# Reshaping a minibinder against a DUF2849 protein

An arginine projects from a helix of the target, a DUF2849 domain-containing protein from Enhygromyxa salina, offering a charged tip, a nonpolar stem and a backbone available for hydrogen bonding. Strands lie on one side of it and a long loop on the other.

Target sequence: MKLWIITGSATESGAPIYLQTNNRWTHKLSAGHPIASEAERQSLLDAAKAQQRKVCDPYWIEVRRAELGHLAPVSLREKIRAEGPTISLVSTPFSSTTPASRPAAASA

Starting minibinder, 75 residues: SMLLRKGLKRVAEPQKEPGRAEEQVKEVFKIVGLSDEVMNEFLNQTKGFPKPEVMYHLRRFLEKALAIVEAAENN

A model of the two together, with the target as the first chain:
Amino acid sequence: MKLWIITGSATESGAPIYLQTNNRWTHKLSAGHPIASEAERQSLLDAAKAQQRKVCDPYWIEVRRAELGHLAPVSLREKIRAEGPTISLVSTPFSSTTPASRPAAASA
Amino acid sequence: SMLLRKGLKRVAEPQKEPGRAEEQVKEVFKIVGLSDEVMNEFLNQTKGFPKPEVMYHLRRFLEKALAIVEAAENN
């Protein structure tokens, strides 16, 4: 069974955002609202298009549940959008070992 | 860290011309002094993203770089 989520660009910041509940958005794809119905998918997309103060260019993407039950995007492009590019900044392993799991810092 | 802060300041400036993500990214990378290799990888991974999202990710990338450099400067 396919799952979807509504996404777009935050009007204020340009950040990728994901529809969570009615009129609420999150920066974390894994915390978004999964959609299993094409009718609900279209209805939520239409509602998102009316929220031009919150989101620009909303669209749906396919997601799946990962091994821990949290949502993950199917495509690599949408994974990079959600998590940011992964680029090594230094040749030293110590600096690049800053854990992506640290809750206050963005994933690297 | 001074160059990274200058780059972040440039990223925060309003964007007046549409469709210029690559040009703005190049300008910022020149300001901060990061290599063409790093710049090209950033552009490759963000290829096809809307310009506001590219600039958002650039800001986050520079913030991470600044945190790394500032930690090293406190040695």
């Amino acid at each position: 069974m396919k799952l979807w989520i509504i996404t777009g660009s935050a009007t204020e910041s340009g950040a990728p955002i994901y529809l969570q509940t009615n009129n609420r958005w999150t920066h974390k794809l894994s915390a978004g609202h999964p959609i299993a119905s094409e009718a609900e998918r279209q209805s939520l997309l239409d509602a998102a298009k009316a929220q031009q103060r919150k989101v620009c260019d909303p669209y749906w993407i396919e997601v799946r549940r990962a091994e821990l039950g949290h949502l993950a995007p199917v495509s690599l492009r949408e994974k990079i959008r959600a998590e940011g590019p992964t680029i090594s900044l230094v040749s030293t392993p110590f600096s690049s070992t800053t854990p992506a799991s640290r809750p206050a810092a963005a994933s690297a | 860290s001074m160059l990274l802060r200058k780059g972040l300041k440039r990223v925060a400036e309003p964007q007046k011309e549409p469709g210029r993500a690559e040009e703005q990214v190049k300008e910022v990378f020149k300001i901060v002094g990061l290599s063409d290799e790093v710049m090209n990888e950033f552009l490759n991974q963000t290829k096809g993203f809307p310009k506001p999202e590219v600039m958002y990710h650039l800001r986050r990338f520079l913030e991470k770089a600044l945190a790394i450099v500032e930690a090293a400067e406190n040695n």

None of these binders has been made or assayed, so all structures and outcomes are computed. Every mutation is in the binder, and each mutant is built from and compared with the running best, initially the starting design.

## Around the target's helix and strands

What does Q45M+F49L+Y56F do, given that binder Gln45 hydrogen-bonds to the target's Thr86 backbone, Phe49 lies against target Arg77, Ile80 and Arg81, and Tyr56 covers target Gly14, Ala15 and Pro16? It is computed to be strongly unfavorable, and the binder cannot be placed reliably. Methionine cannot supply glutamine's hydrogen bond, which may contribute.

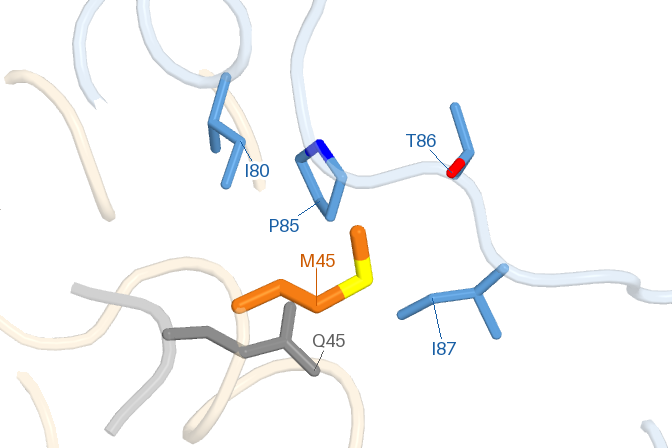
Q45M beside target Ile80, Pro85, Thr86 and Ile87, with the old side chain gray, the new one orange and target residues blue. Dashes in these pictures mark polar contacts in a single prediction; the text goes by what most predictions agree on, which may be fewer bonds.

How does F49L+Y56F+K64Q fare, changing the same aromatics along with binder Lys64, which grazes target Leu89? The modelled interface deteriorates sharply, leaving no dependable arrangement. Binder Gln45 is intact here, so the shared aromatic mutations come under suspicion, although neither is tested alone.

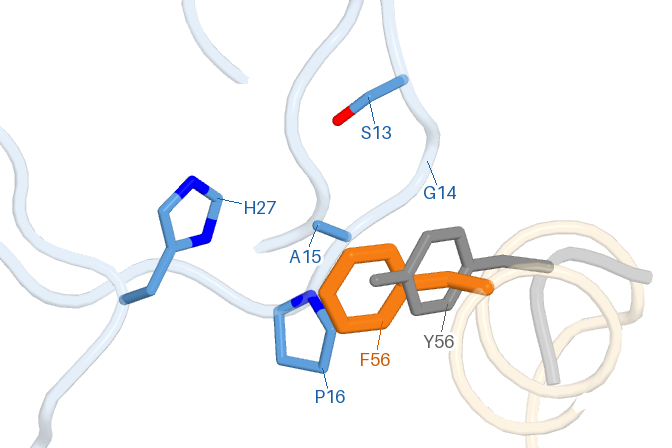
Y56F near target Gly14, Ala15, Pro16 and His27.

What if Q45S+F49Y+K64L shortens the side chain at target Thr86, adds a hydroxyl to the ring by target Arg81 and removes the charge near target Leu89? This is predicted to be highly deleterious. The new contacts are uncertain, but serine may be too short to reach the target backbone.

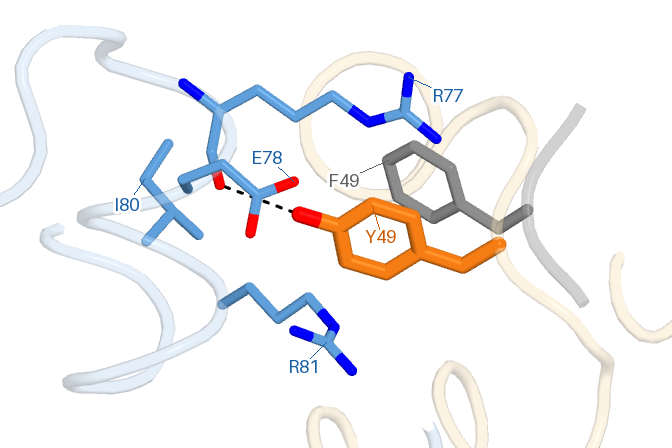
F49Y beside target Arg77, Glu78, Ile80 and Arg81.

Binder Glu53 forms a salt bridge with target Arg81 and a hydrogen bond with target Ser9, while binder Phe61 rests on target Ile87 and Leu89. What follows from F49E+E53Q+F61W? It is expected to reduce affinity greatly, and no trustworthy complex emerges. Losing a nonpolar ring, neutralizing the salt bridge partner or crowding the target loop could each matter.

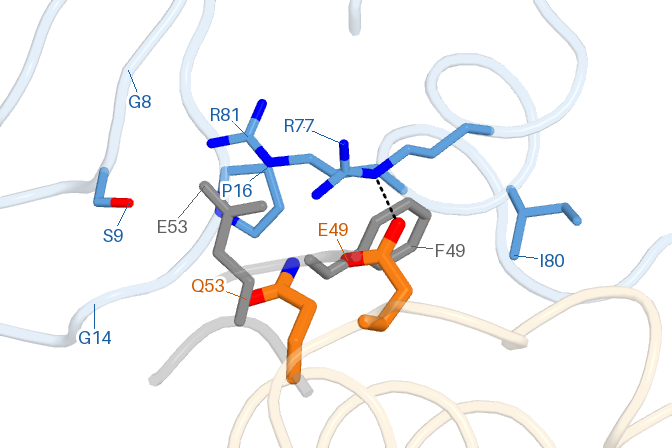
E53Q+F49E with target Ser9, Pro16, Arg77 and Arg81.

What happens with F42L+Y56K+R60F, where binder Phe42 contacts target Pro85 and Ile87, Tyr56 covers the target strand, and binder Arg60 has no consistent partner? The mutant is predicted to be very harmful, with its placement unresolved. A possible cause is the removal of rings from separate parts of the interface.

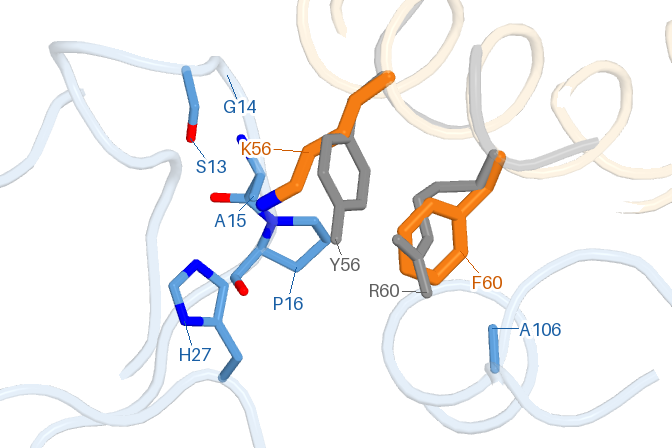
Y56K+R60F laid onto the earlier design's pose, near target Gly14, Ala15, Pro16 and His27.

How does the site respond to F49M+P52Y+E53Q, which alters binder neighbours of target Arg81 and replaces binder Pro52, lightly in contact with target Ser13 and Gly14? The combination is computed to be markedly unfavorable and gives no settled geometry. Proline often suits the start of a helix, and a bulky tyrosine might disturb that region.

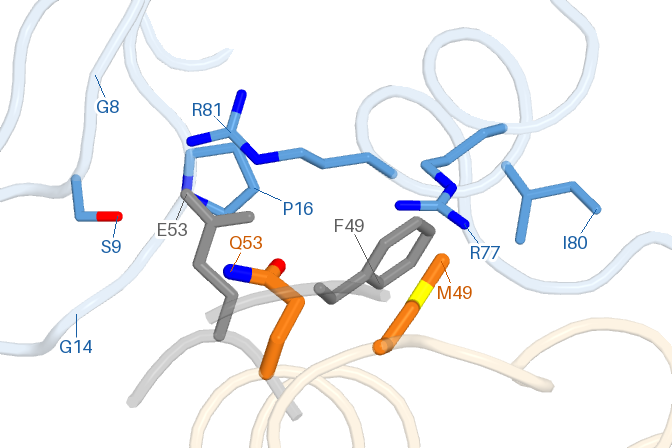
E53Q+F49M near target Ser9, Gly14, Arg77 and Arg81.

And A21S+F49M+E53T, which changes the same neighbours of target Arg81 plus binder Ala21, a residue without lasting target contact? A large loss of affinity is predicted, and contacts cannot be assigned. Threonine branches close to the backbone and may sit poorly in binder helix 4, though its effect is not isolated.

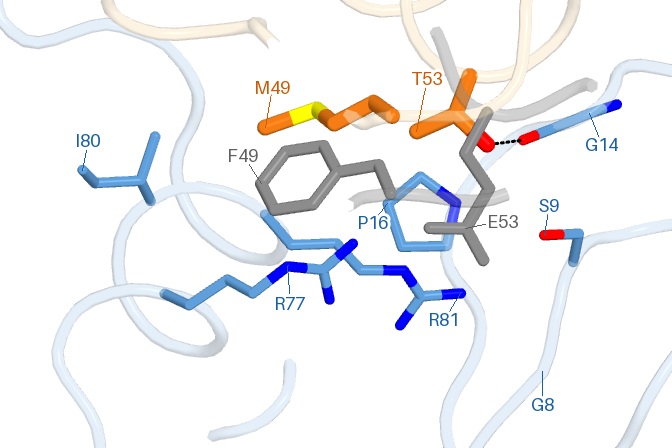
E53T+F49M with target Ser9, Pro16, Ile80 and Arg81.

What about L34M+F49L+E53N, which again changes that pair, now with binder Leu34, a loop residue without lasting target contact? The modelled interface improves greatly, and this mutant becomes the running best. Binder Asn53 gives up the salt bridge but hydrogen-bonds to target Ser9, Arg81 and the Gly14 backbone. Binder Leu49 keeps target Arg77 and Arg81 while losing Ile80, and binder Met34 reaches target Phe94. Binder Thr46 also meets target Pro85, and binder His57 trades target Pro16 for Gly84.

A short amide plausibly fits the polar gap between strand and helix, while flexible methionine extends the interface. The credit cannot be divided, but F49L, also present in earlier losing mutants, is evidently tolerated in this company.

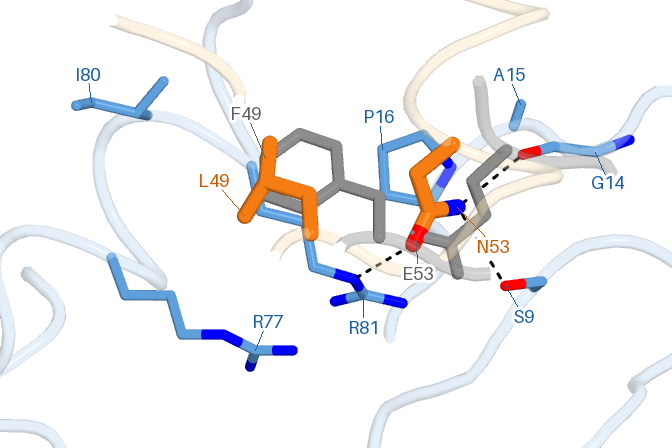
E53N+F49L among target Ser9, Gly14, Arg77 and Arg81.

## Along the target's long loop and its flanks

Binder Gly33 shares a backbone hydrogen bond with target Ser95, and binder Pro52 skims target Ser9 and Gly14. Binder His57 bonds to the target's Arg81 backbone and lies over target Gly84 and Pro85. What does G33Q+P52H+H57E bring? It is predicted to be severely deleterious, with no reliable docking. Charged glutamate cannot donate a hydrogen bond as histidine can, and the binder loop may need glycine's flexibility.

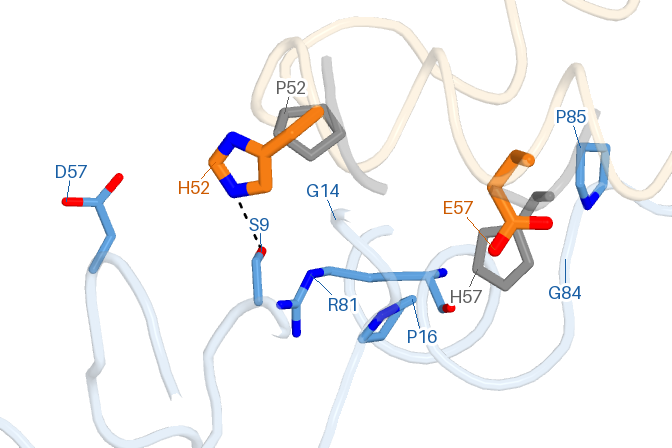
H57E+P52H near target Ser9, Gly14, Arg81, Gly84 and Pro85.

Where does F42Q+N53H+K64R lead, replacing the ring at target Pro85 and Ile87, the amide at target Ser9 and the lysine near target Leu89? It is expected to reduce affinity substantially, and the binding mode becomes unclear. Glutamine probably covers the nonpolar patch poorly, and histidine may not reproduce asparagine's bonding geometry.

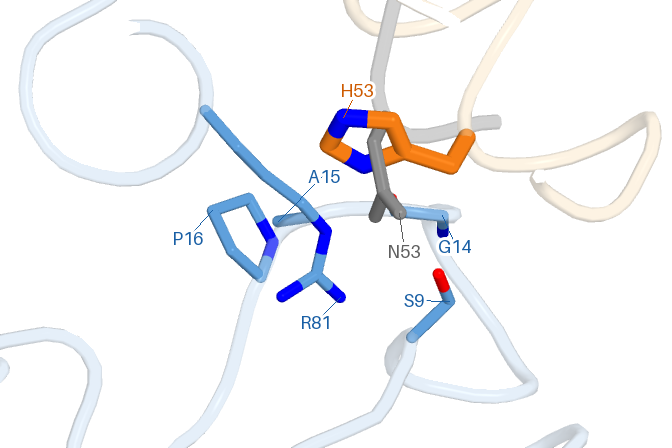
N53H beside target Ser9, Gly14, Pro16 and Arg81.

Binder Ser35 brushes target Pro93 through Ser95, binder Gly48 bonds through its backbone to target Arg77, and binder Leu49 leans on both target arginines. What is the effect of S35V+G48D+L49E? The prediction is strongly unfavorable, without a credible placement. Acids might seem natural partners for arginines, but glycine's backbone freedom and leucine's nonpolar surface may matter more.

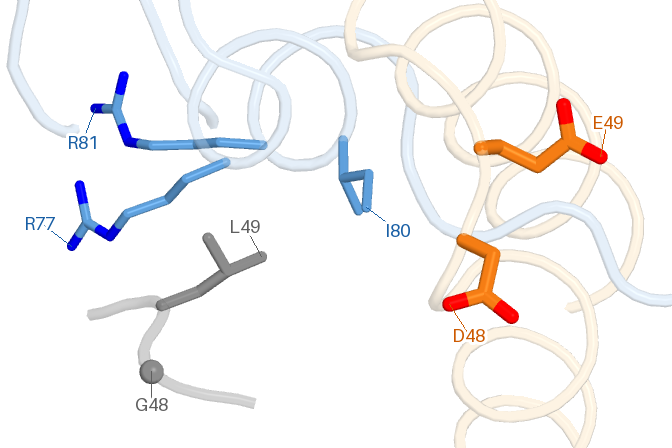
L49E+G48D laid onto the earlier design's pose, by target Arg77, Ile80 and Arg81.

How does M34F+H57Q+R59K compare, changing the methionine at target Phe94, the histidine over target Pro85 and binder Arg59, which has no regular partner? The modelled interface deteriorates considerably. Binder Phe34 finds no stable contact, and binder Gln57 retains target Gly84 and the Arg81 backbone bond but loses Pro85. Binder Tyr56 leaves target Gly14, although binder Gln45 gains a bond to target Thr86. This suggests that hydrogen bonds do not make up for the lost packing.

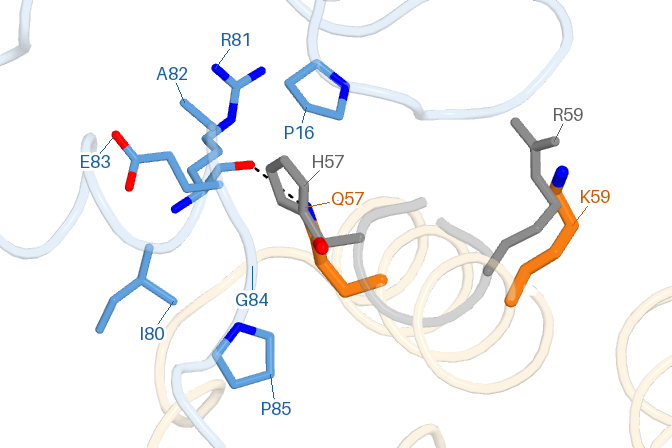
H57Q+R59K near target Pro16, Arg81, Gly84 and Pro85.

What comes of V32I+E41W+F42M, given that binder Val32 just reaches target Phe94 and binder Glu41 and Phe42 share target Ile87? It is predicted to be very harmful, and the binder's position is left in doubt. Tryptophan may crowd the loop, or methionine may be a poor substitute for a flat ring.

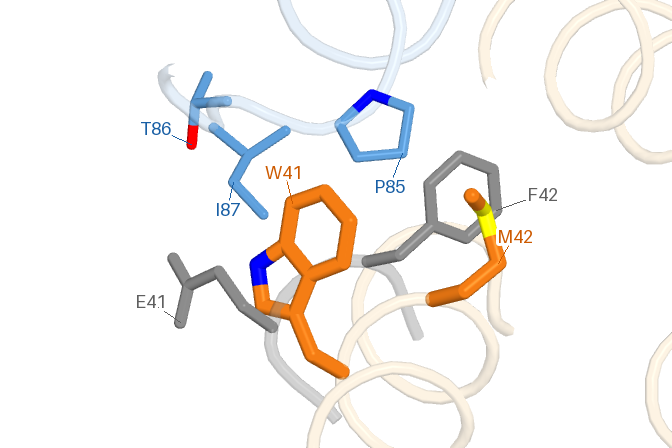
E41W+F42M against target Pro85, Thr86 and Ile87.

What if M34Y+L49M+F61L exchanges the side chains facing target Phe94, the target arginines, and target Ile87 and Leu89? The result is predicted to be roughly neutral, so the running best stays. Binder Tyr34 now meets target Leu89 and Thr92, Met49 meets target Ile80 and Arg81, and Leu61 keeps only target Leu89. Binder Gln45 adds a bond to target Thr86 and His57 regains target Pro16, while binder Ile68 loses target Leu89. Gains and losses seem to balance.

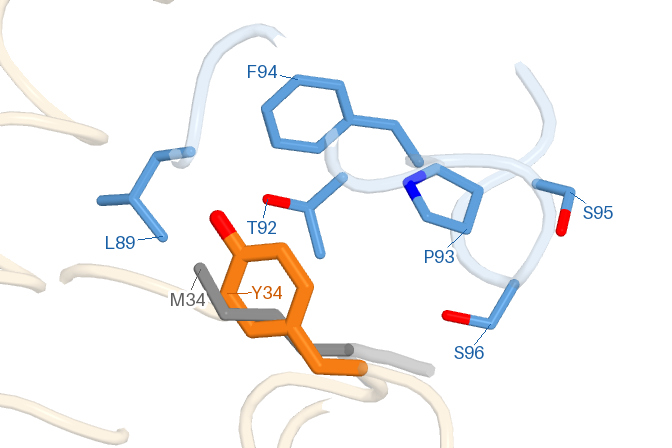
M34Y near target Leu89, Thr92, Pro93 and Phe94.

How does N53L+H57R+I68A turn out, replacing the hydrogen-bonding partners of target Arg81 and an isoleucine on target Leu89? It is computed to be highly unfavorable, with no well-defined complex. Leucine cannot make asparagine's side-chain bonds, and a new arginine may be repelled by the target's own.

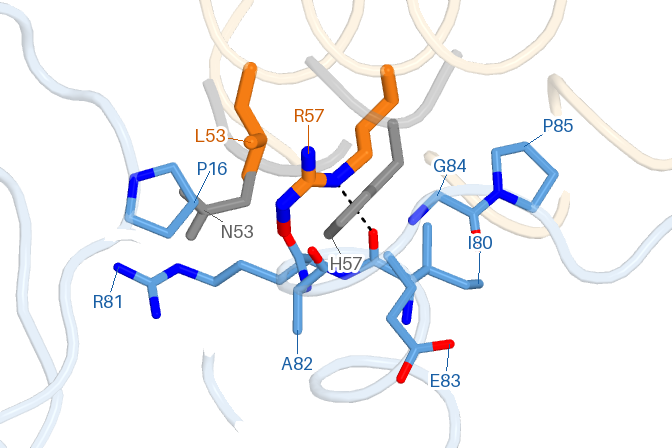
H57R+N53L beside target Pro16, Arg81, Gly84 and Pro85.

## Around the rim of the interface

What does S35N+P52G+A65E do to binder residues that only skim the target, near its Pro93, Gly14 and Leu89 respectively? It is expected to reduce affinity sharply. Binder Asn35 bonds to the target's Pro93 backbone, Glu65 touches that proline, and binder Gly52 remains marginal. Binder Leu4 reaches target Phe94 and Asn53 adds a backbone bond to target Gly14. However, binder Phe61 and Ile68 lose target Leu89, and Tyr56 loses target Gly14, which may outweigh the additions.

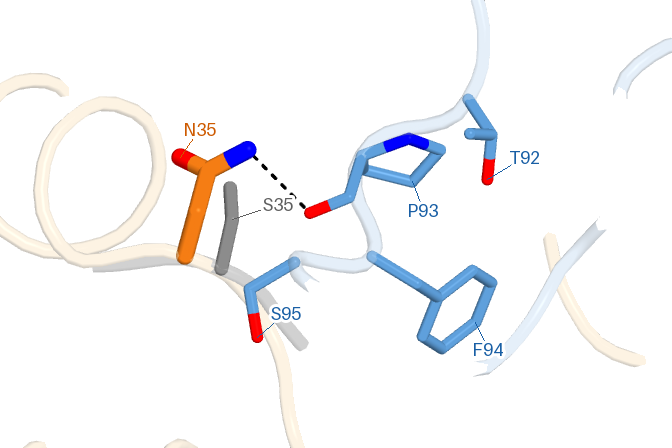
S35N by target Thr92, Pro93, Phe94 and Ser95.

And V32L+S35T+L49K, altering light contacts near target Phe94 and the leucine against the target arginines? The modelled interface deteriorates badly, and its contacts become unreliable. A lysine beside positively charged arginines is a plausible liability.

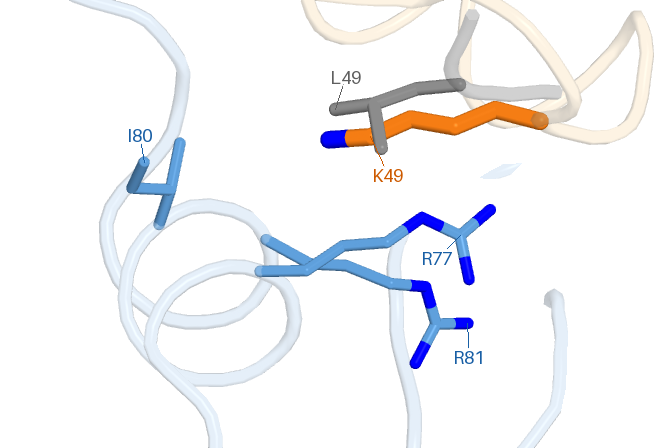
L49K facing target Arg77, Ile80 and Arg81.

What happens when S35V+Q45H+P52D changes glancing contacts near target Pro93 and Gly14, together with the glutamine bonded to the target's Thr86 backbone? The mutant is predicted to be strongly deleterious and has no convincing placement. Histidine may miss the backbone bond, although the other mutations could equally be responsible.

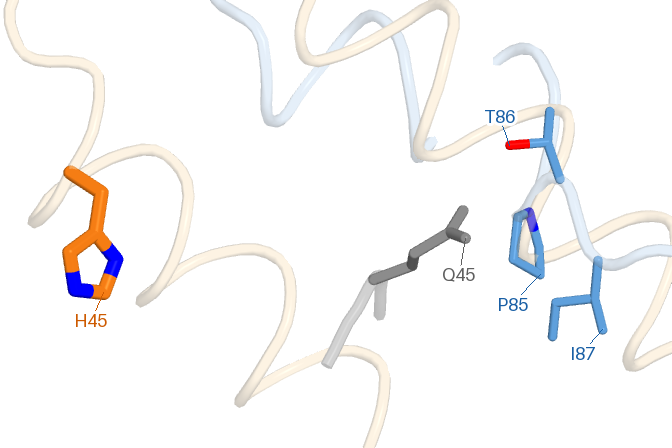
Q45H laid onto the earlier design's pose, beside target Pro85, Thr86 and Ile87.

How does P14L+R20S+E41A fare, where binder Pro14 and Arg20 have no persistent target contact and binder Glu41 lies against target Ile87? It is predicted to be beneficial and becomes the running best. Binder Ala41 still touches target Ile87, binder Leu14 and Ser20 stay off the interface, and binder Val69 gains target Phe94. Removing a charge beside a nonpolar residue may help, but the contacts do not reveal which mutation matters.

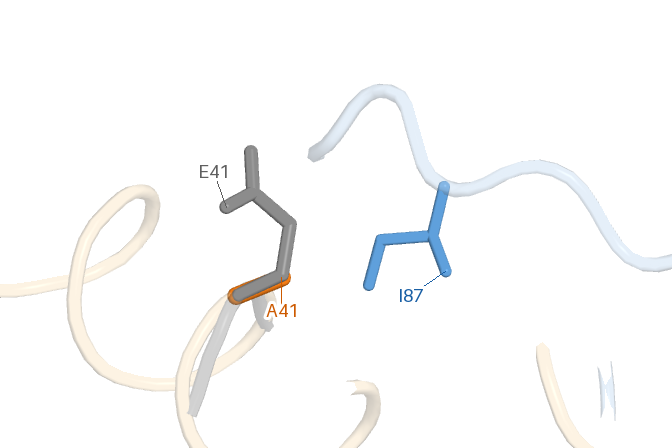
E41A next to target Ile87.

## The whole interface

The overall best carries P14L+R20S+L34M+E41A+F49L+E53N, a combination expected to enhance affinity greatly over the start.

Final sequence: SMLLRKGLKRVAELQKEPGSAEEQVKEVFKIVGMSDEVMNAFLNQTKGLPKPNVMYHLRRFLEKALAIVEAAENN

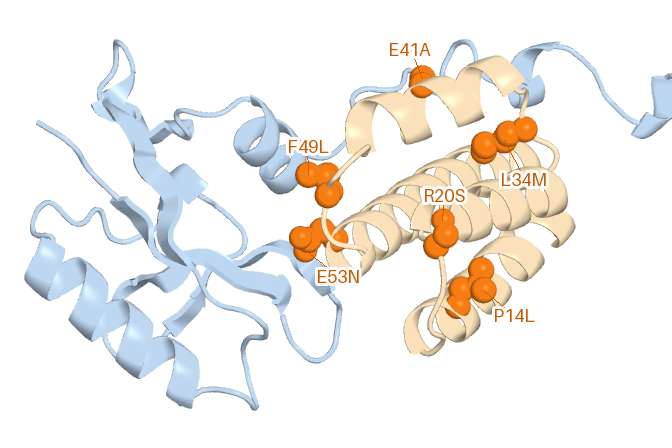
The final complex, with the target pale blue, the binder pale orange and side chains that differ from the start as orange spheres.

Because mutations always come in groups, preferences at single positions are inferences. Around target Arg81, the predictions favor a short neutral amide at binder position 53, histidine at 57 to combine a backbone bond with packing, and glycine at 48 followed by leucine or perhaps methionine. They also favor keeping binder Tyr56 over the target's Gly14 to Pro16 strand.

Along the target loop, they favor binder Gln45 for the target's Thr86 backbone and nonpolar cover for target Pro85, Ile87 and Leu89. Binder Phe42, Phe61 and Ile68 supply that cover, with alanines at 41 and 65, and leucine at 61 is tolerated in one combination. Binder Met34 and Val69 extend the surface to target Phe94.

The predictions argue against combinations that put charges at binder positions 49 or 57, replace binder Phe42, Gln45, Pro52 or Tyr56, or gain hydrogen bonds at the rim while giving up packing against target Leu89.